# Substitutions in a minibinder designed against an RNA polymerase sigma factor

The target is an RNA polymerase sigma factor from the Parcubacteria group.

Target sequence: MRTNLNQLFETAYRDESDAIFRFCLVRVSDRDQALEIMQETFLRFWQSLSLQQEILNKRAFLFTIARYLIIDWYRKKKSFSLDRMNENKKEMYDLIDEKTTEDIPFNAEGRYLIERIDELAASYRDPVYLRFVECLSPVEIGDVLGISANTASVRINRGLLKLRKRAGYDYIY

Starting binder sequence: MKKVTIKDREEFLEALKSVLMSLAEEAEKTSDKKKKKRMKKLVKDIKKAAKLVAKLLKKEKKKK

Predicted complex (target, then binder):
Amino acid sequence: MRTNLNQLFETAYRDESDAIFRFCLVRVSDRDQALEIMQETFLRFWQSLSLQQEILNKRAFLFTIARYLIIDWYRKKKSFSLDRMNENKKEMYDLIDEKTTEDIPFNAEGRYLIERIDELAASYRDPVYLRFVECLSPVEIGDVLGISANTASVRINRGLLKLRKRAGYDYIY
Amino acid sequence: MKKVTIKDREEFLEALKSVLMSLAEEAEKTSDKKKKKRMKKLVKDIKKAAKLVAKLLKKEKKKK
């Protein structure tokens, strides 16, 4: 029983830990905080495995947990500095280059894409990020964001159009 | 989401230690330089995770 759970956990950690860390880092712009949130994400994943809950989509479930933890972190955060936040973003972009895996398909460098996505309005940012950086399907994105797959598709498409307008790119797929 | 208990954290810490040992052994046997590098990085991340979970466990037990 525990040996099988350990194998399931190991596989999920091996496959997804960099993606979850990257997702957290982009949103909190603090390496230590992103690492802590990533670890809580995997702890809650382990808890679900231990309760023998059926997890139909490991990736969507992990991003769902991470998103909830990030929202909780922001709810508890009482202050921030705009200048400090800008400095953290520069450091975050450098760390993302270190954490980008070769398995992520990009038409451009991952850092460049993430910087452009970061400029989008909030309602498009996560749908576009999850679609093009983490390669989740619209159904999976809907599950993560608590919206329909159709709404996710609409936001992805509109976000992509806004990226093409801002950057002059005709080839963001 | 369900509340995380002290027992949940203890079991998770044991799982992290088990995975750490397994990956460290696998990394020593791996000849592919790129795969070995990824495995060593994962081992470092899991060590960090284990330290943080142990810290949280100590903090939660102190509250009792």

All structures and outcomes described here are computational predictions, and none has been measured experimentally.

## 1. Positions 42 and 48

The first variant changes the binder's L to A at position 42 and K to Q at position 48. Predicted affinity is lower than for the starting design, which remains the baseline. There, binder L42 rests against target Y13 and R14, while binder K48 touches target L35 near the like-charged R31. The variant cannot be placed reliably. Alanine may be too short to reach the target, but neither substitution is isolated.

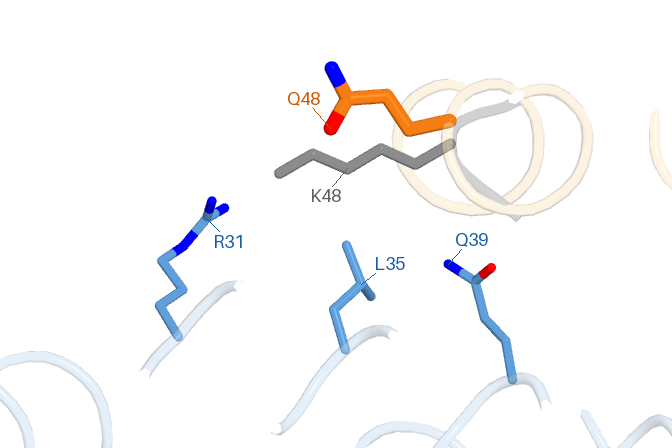
K to Q at position 48, overlaid on the baseline pose, with the old side chain gray, the new one orange and target R31, L35 and Q39 blue. Only one of the repeated predictions is pictured each time, with dashes for its possible hydrogen bonds; the text follows the consensus of the predictions, so the two can differ.

## 2. Positions 26 and 56

With E to R at position 26 and L to V at position 56, the variant underperforms in silico. Binder E26 forms a salt bridge with target R14 in the baseline, whereas binder L56 only grazes target E40. No dependable binding mode emerges afterwards. Repulsion between the new arginine and target R14 is plausible, although the valine may also contribute.

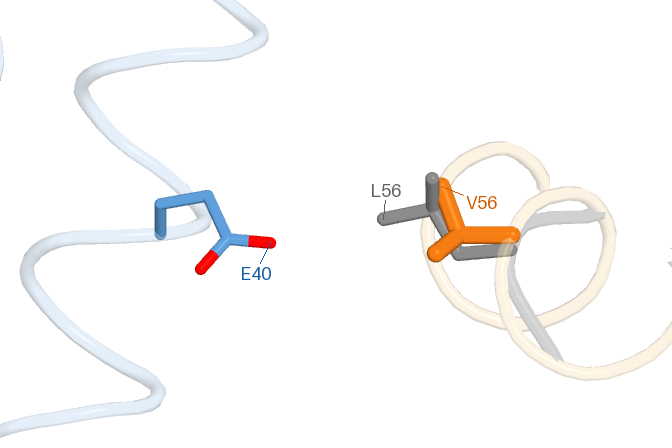
L to V at position 56, overlaid on the baseline pose beside target E40.

## 3. Positions 34 and 42

Combining K to R at position 34 with L to A at position 42 has a negative predicted effect. Baseline K34 pairs with target E102, and binder L42 meets target Y13 and R14; the variant's contacts are uncertain. Arginine preserves the charge, so suspicion falls on the alanine shared with variant 1.

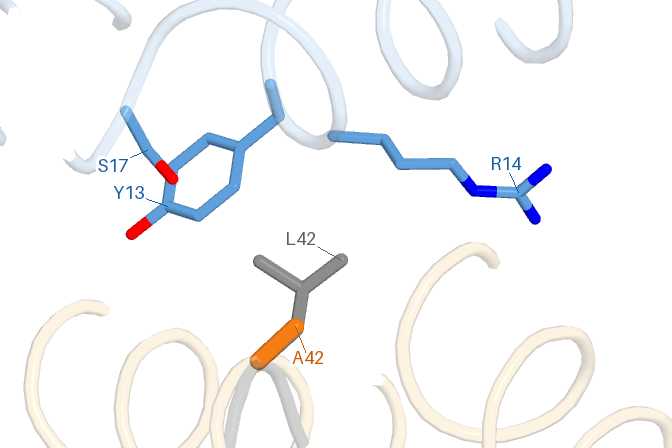
L to A at position 42, overlaid on the baseline pose with target Y13, R14 and S17.

## 4. Position 3

After a lone substitution, K to M at position 3, the modelled interface deteriorates. Binder K3, in the N-terminal loop, hydrogen-bonds to target Q47 through the backbone. Methionine could in principle do the same, so the contacts do not explain why this variant lacks a well-defined placement.

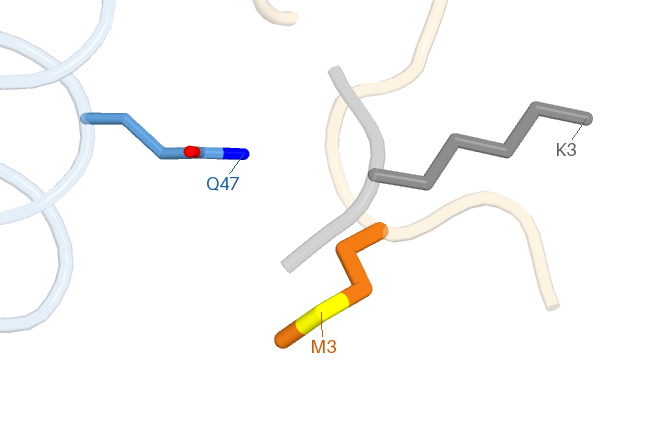
K to M at position 3, overlaid on the baseline pose near target Q47.

## 5. Position 12

Predicted affinity is lower with F to A at position 12. From the first helix, binder F12 nestles among target F9, F42, L43 and W46, whereas the alanine variant finds no convincing fit. A methyl group probably leaves empty much of the hydrophobic space that the ring fills.

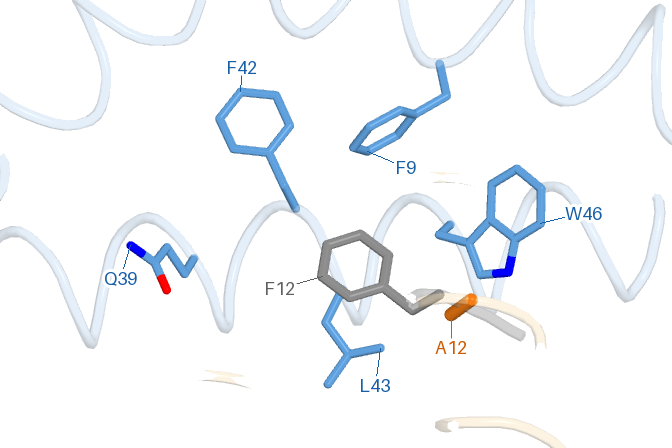
F to A at position 12, overlaid on the baseline pose among target F9, F42, L43 and W46.

## 6. Positions 9 and 48

Pairing R to L at position 9 with K to E at position 48 leaves predicted affinity about the same, and neither is retained. Binder L9 keeps the contact with target L43 but gives up the arginine's salt bridge to target E40. Binder E48 turns a like-charge encounter with target R31 into a salt bridge. The gain and loss may cancel, or both may matter little.

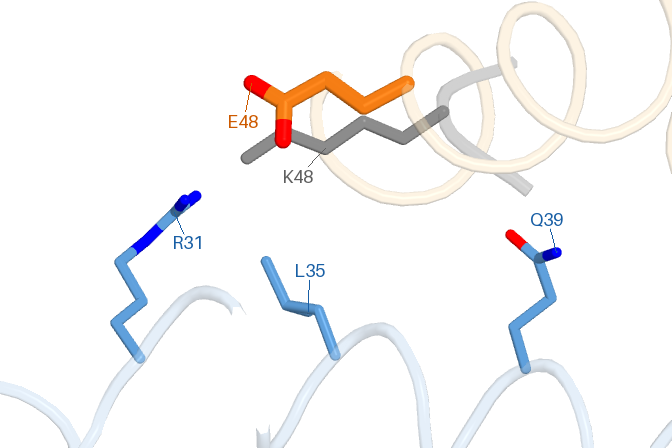
K to E at position 48, with target R31, L35 and Q39.

## 7. Positions 18 and 49

The predicted effect of S to K at position 18 with A to L at position 49 is roughly neutral, so the baseline stands. Binder S18 brushes target N6, while K18 has no consistent partner. Binder A49 lies against target Q39, but L49 meets target F9, L43 and W46 in a different binding pose. The leucine may be drawn to the hydrophobic patch that binder F12 occupies in the baseline.

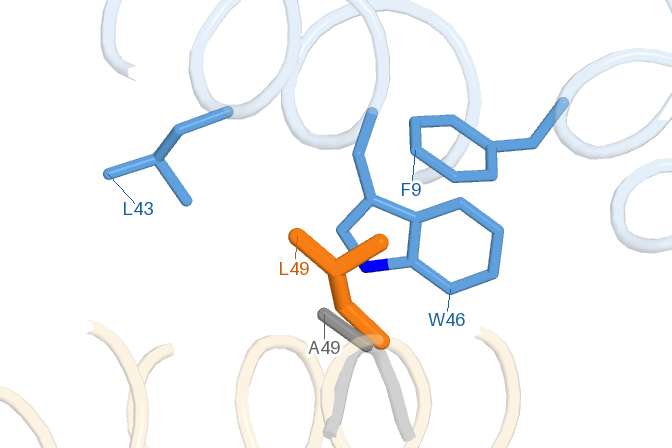
A to L at position 49, with the old binder overlaid on the new pose beside target F9, L43 and W46.

## 8. Position 11

A variant carrying E to W at position 11 underperforms in silico. Binder E11 forms a salt bridge with target R2, and with tryptophan the arrangement of the complex is uncertain. Loss of the complementary charge, added bulk or both could be responsible.

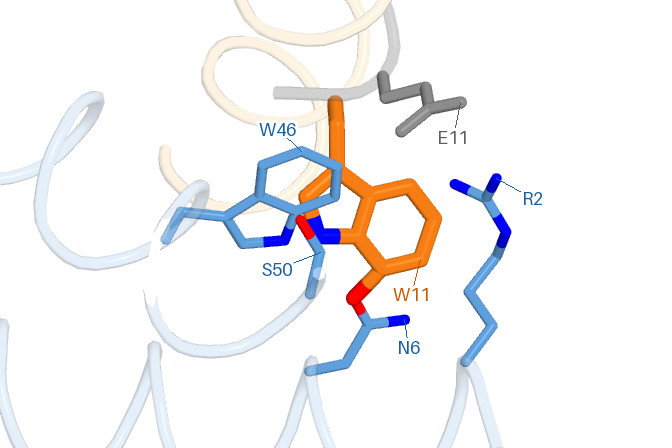
E to W at position 11, with target R2, N6, W46 and S50.

## 9. Position 48

On its own, K to L at position 48 makes little difference to predicted affinity and is not carried forward. Leucine removes the positive charge near target R31, but only skims target L35, against which the lysine rests. This second-helix position appears not to depend on its charge.

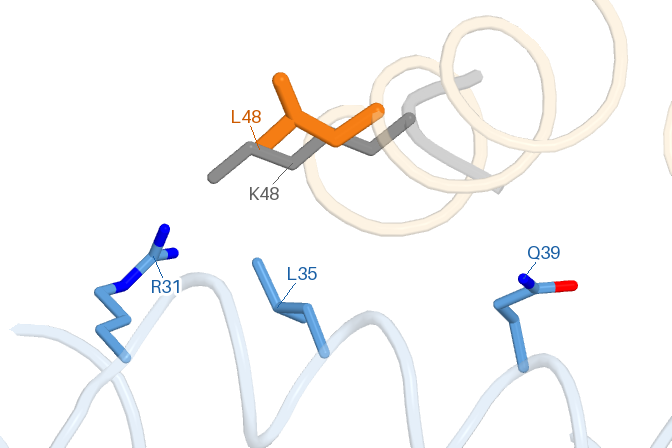
K to L at position 48, with target R31, L35 and Q39.

## 10. Positions 22 and 49

When S to F at position 22 accompanies A to L at position 49, the modelled interface deteriorates. In the baseline, binder S22 lightly touches target E10 and binder A49 contacts target Q39. The variant has no trustworthy pose. Because leucine is tolerated in variant 7, a bulky ring beside the acidic target E10 is the likelier cause, though the substitutions may interact.

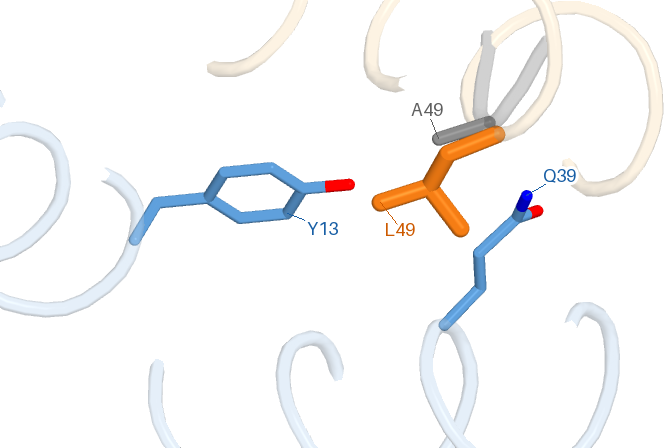
A to L at position 49, overlaid on the baseline pose with target Y13 and Q39.

## 11. Positions 1 and 48

Together, M to W at position 1 and K to Y at position 48 lower predicted affinity. Binder M1 lies along target R44 and Y68, and binder K48 against target L35, but their replacements cannot be located with confidence. Either aromatic group might fit its site poorly, and their effects cannot be separated.

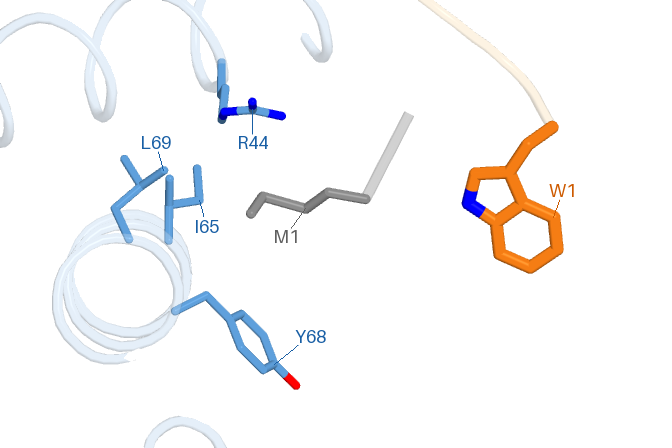
M to W at position 1, overlaid on the baseline pose with target R44, I65, Y68 and L69.

## 12. Positions 1 and 42

With M to F at position 1 and L to Q at position 42, the variant outperforms the starting design in silico and becomes the baseline. Binder F1 keeps the contacts with target R44 and Y68 and adds target I65. Binder Q42 exchanges packing against target Y13 and R14 for a hydrogen bond to target D18. A phenyl ring plausibly suits the largely nonpolar site, and an amide can donate a hydrogen bond that neither leucine nor alanine offers. Either substitution, or both, may supply the gain.

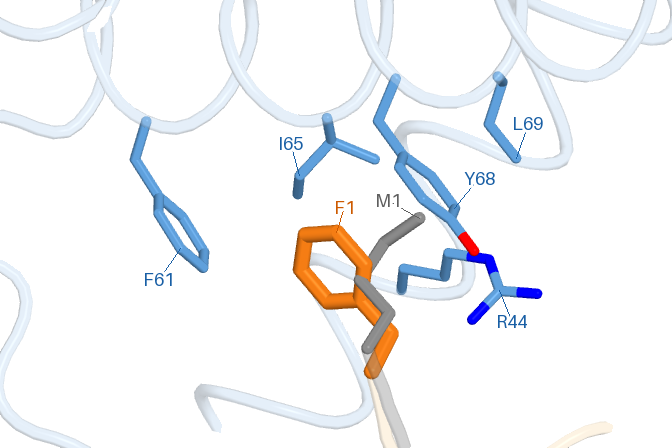
M to F at position 1, with target R44, F61, I65, Y68 and L69.

## 13. Position 4

The substitution V to K at position 4 has a strongly negative predicted effect. Binder V4 sits against target L43 in the baseline, whereas the lysine variant has no reliable docking arrangement. A long, charged side chain probably cannot replace the compact hydrophobic contact that helps seat the loop.

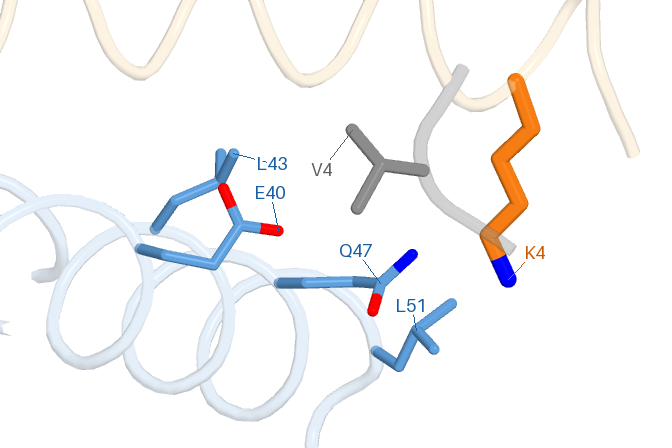
V to K at position 4, overlaid on the baseline pose with target E40, L43, Q47 and L51.

## 14. Positions 8 and 52

Introducing D to Q at position 8 and L to I at position 52 gives higher predicted affinity, and both join the baseline. Binder Q8 retains the hydrogen bond to target Q47 and now also packs against it. Binder I52, like the leucine, makes only marginal contact with target E36. Elsewhere, binder K2 gains a backbone hydrogen bond to target Q47. A closer fit around that residue may explain the gain, although the glutamine is not tested alone.

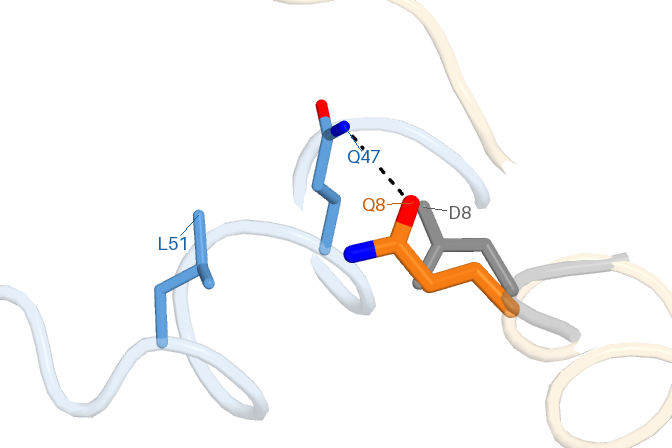
D to Q at position 8, with target Q47 and L51.

## 15. Position 4

With V to Q at position 4, predicted affinity is far lower. Binder V4 contacts target L43 and R44 in the current baseline, and the variant's position on the target is unresolved. Since neutral glutamine fares much as lysine does, the likely problem is the loss of a small nonpolar group rather than charge alone.

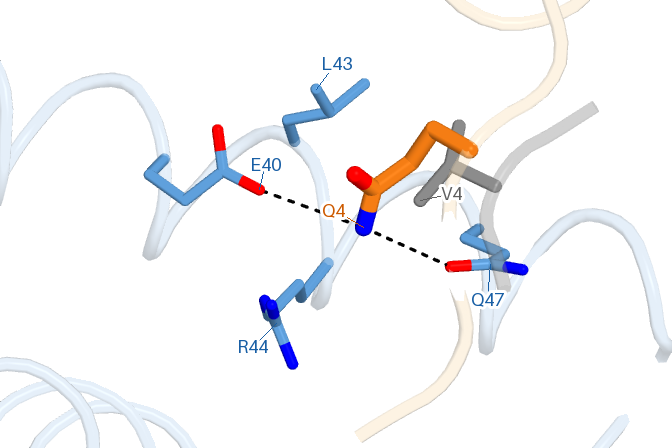
V to Q at position 4, with target E40, L43, R44 and Q47.

## 16. Position 41

Changing K to R at position 41 improves the modelled interface, and this variant becomes the baseline. Binder K41 pairs with target E91 but lies near the positive target R31. Binder R41 instead forms salt bridges with target D18 and E98 and leans on target L95. The charge is unchanged, so the benefit probably comes from the reach and broader hydrogen-bonding geometry of the guanidinium group.

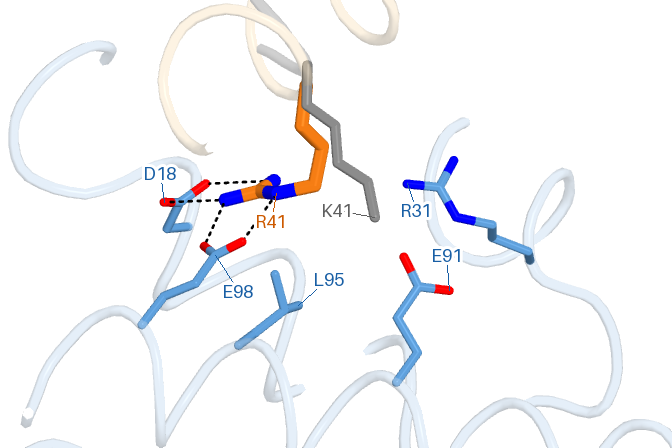
K to R at position 41, with target D18, R31, E91, L95 and E98.

## 17. Positions 2 and 49

A variant with K to P at position 2 and A to F at position 49 underperforms in silico and is not kept. Binder P2 preserves the backbone hydrogen bonds to target R44 and Q47, and binder F49 still meets target Q39. Elsewhere, binder Q8 gains contact with target W46, and binder Q42 a hydrogen bond to target S17. However, binder A15, L16 and R38 lose their packing against target W46, Y13 and E98, respectively. A stiffer loop or a bulkier second helix may shift the binder enough to loosen these contacts.

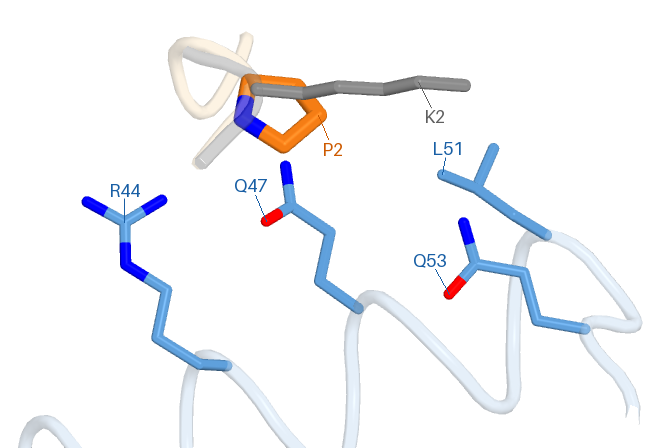
K to P at position 2, with target R44, Q47, L51 and Q53.

## Final design

The best design overall is variant 16, with far higher predicted affinity than the start. It carries M to F at position 1, D to Q at position 8, K to R at position 41, L to Q at position 42 and L to I at position 52.

Final binder sequence: FKKVTIKQREEFLEALKSVLMSLAEEAEKTSDKKKKKRMKRQVKDIKKAAKIVAKLLKKEKKKK

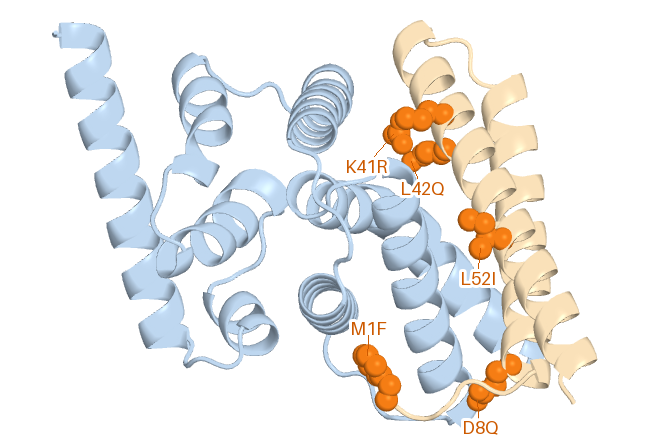
The whole final complex, with the target pale blue, the binder pale orange and the side chains that differ from the start as orange spheres.

## What the predictions favor

The predictions favor hydrophobic anchors around target L43: a compact nonpolar residue at binder position 4, and an aromatic ring at binder position 12 that also reaches target F9, F42 and W46. Phenylalanine at binder position 1 and glutamine at position 8 extend the interface over target I65, Y68 and Q47, although their support comes from paired substitutions.

Around these anchors, the models prefer complementary polar groups. Arginine at binder position 41, facing target D18 and E98, is the only gain traced to a single substitution. Acidic residues at binder positions 11 and 26 suit target R2 and R14, and glutamine at binder position 42 suits target D18, with less direct evidence for positions 26 and 42.

The substitutions to avoid are polar or charged residues at binder position 4, alanine at 12, tryptophan at 11 and, for unclear reasons, methionine at 3. Paired variants also caution against arginine at binder position 26 and alanine at 42. Binder position 48 tolerates some change without predicted benefit, and no variant with a larger side chain at position 49 improves the modelled interface.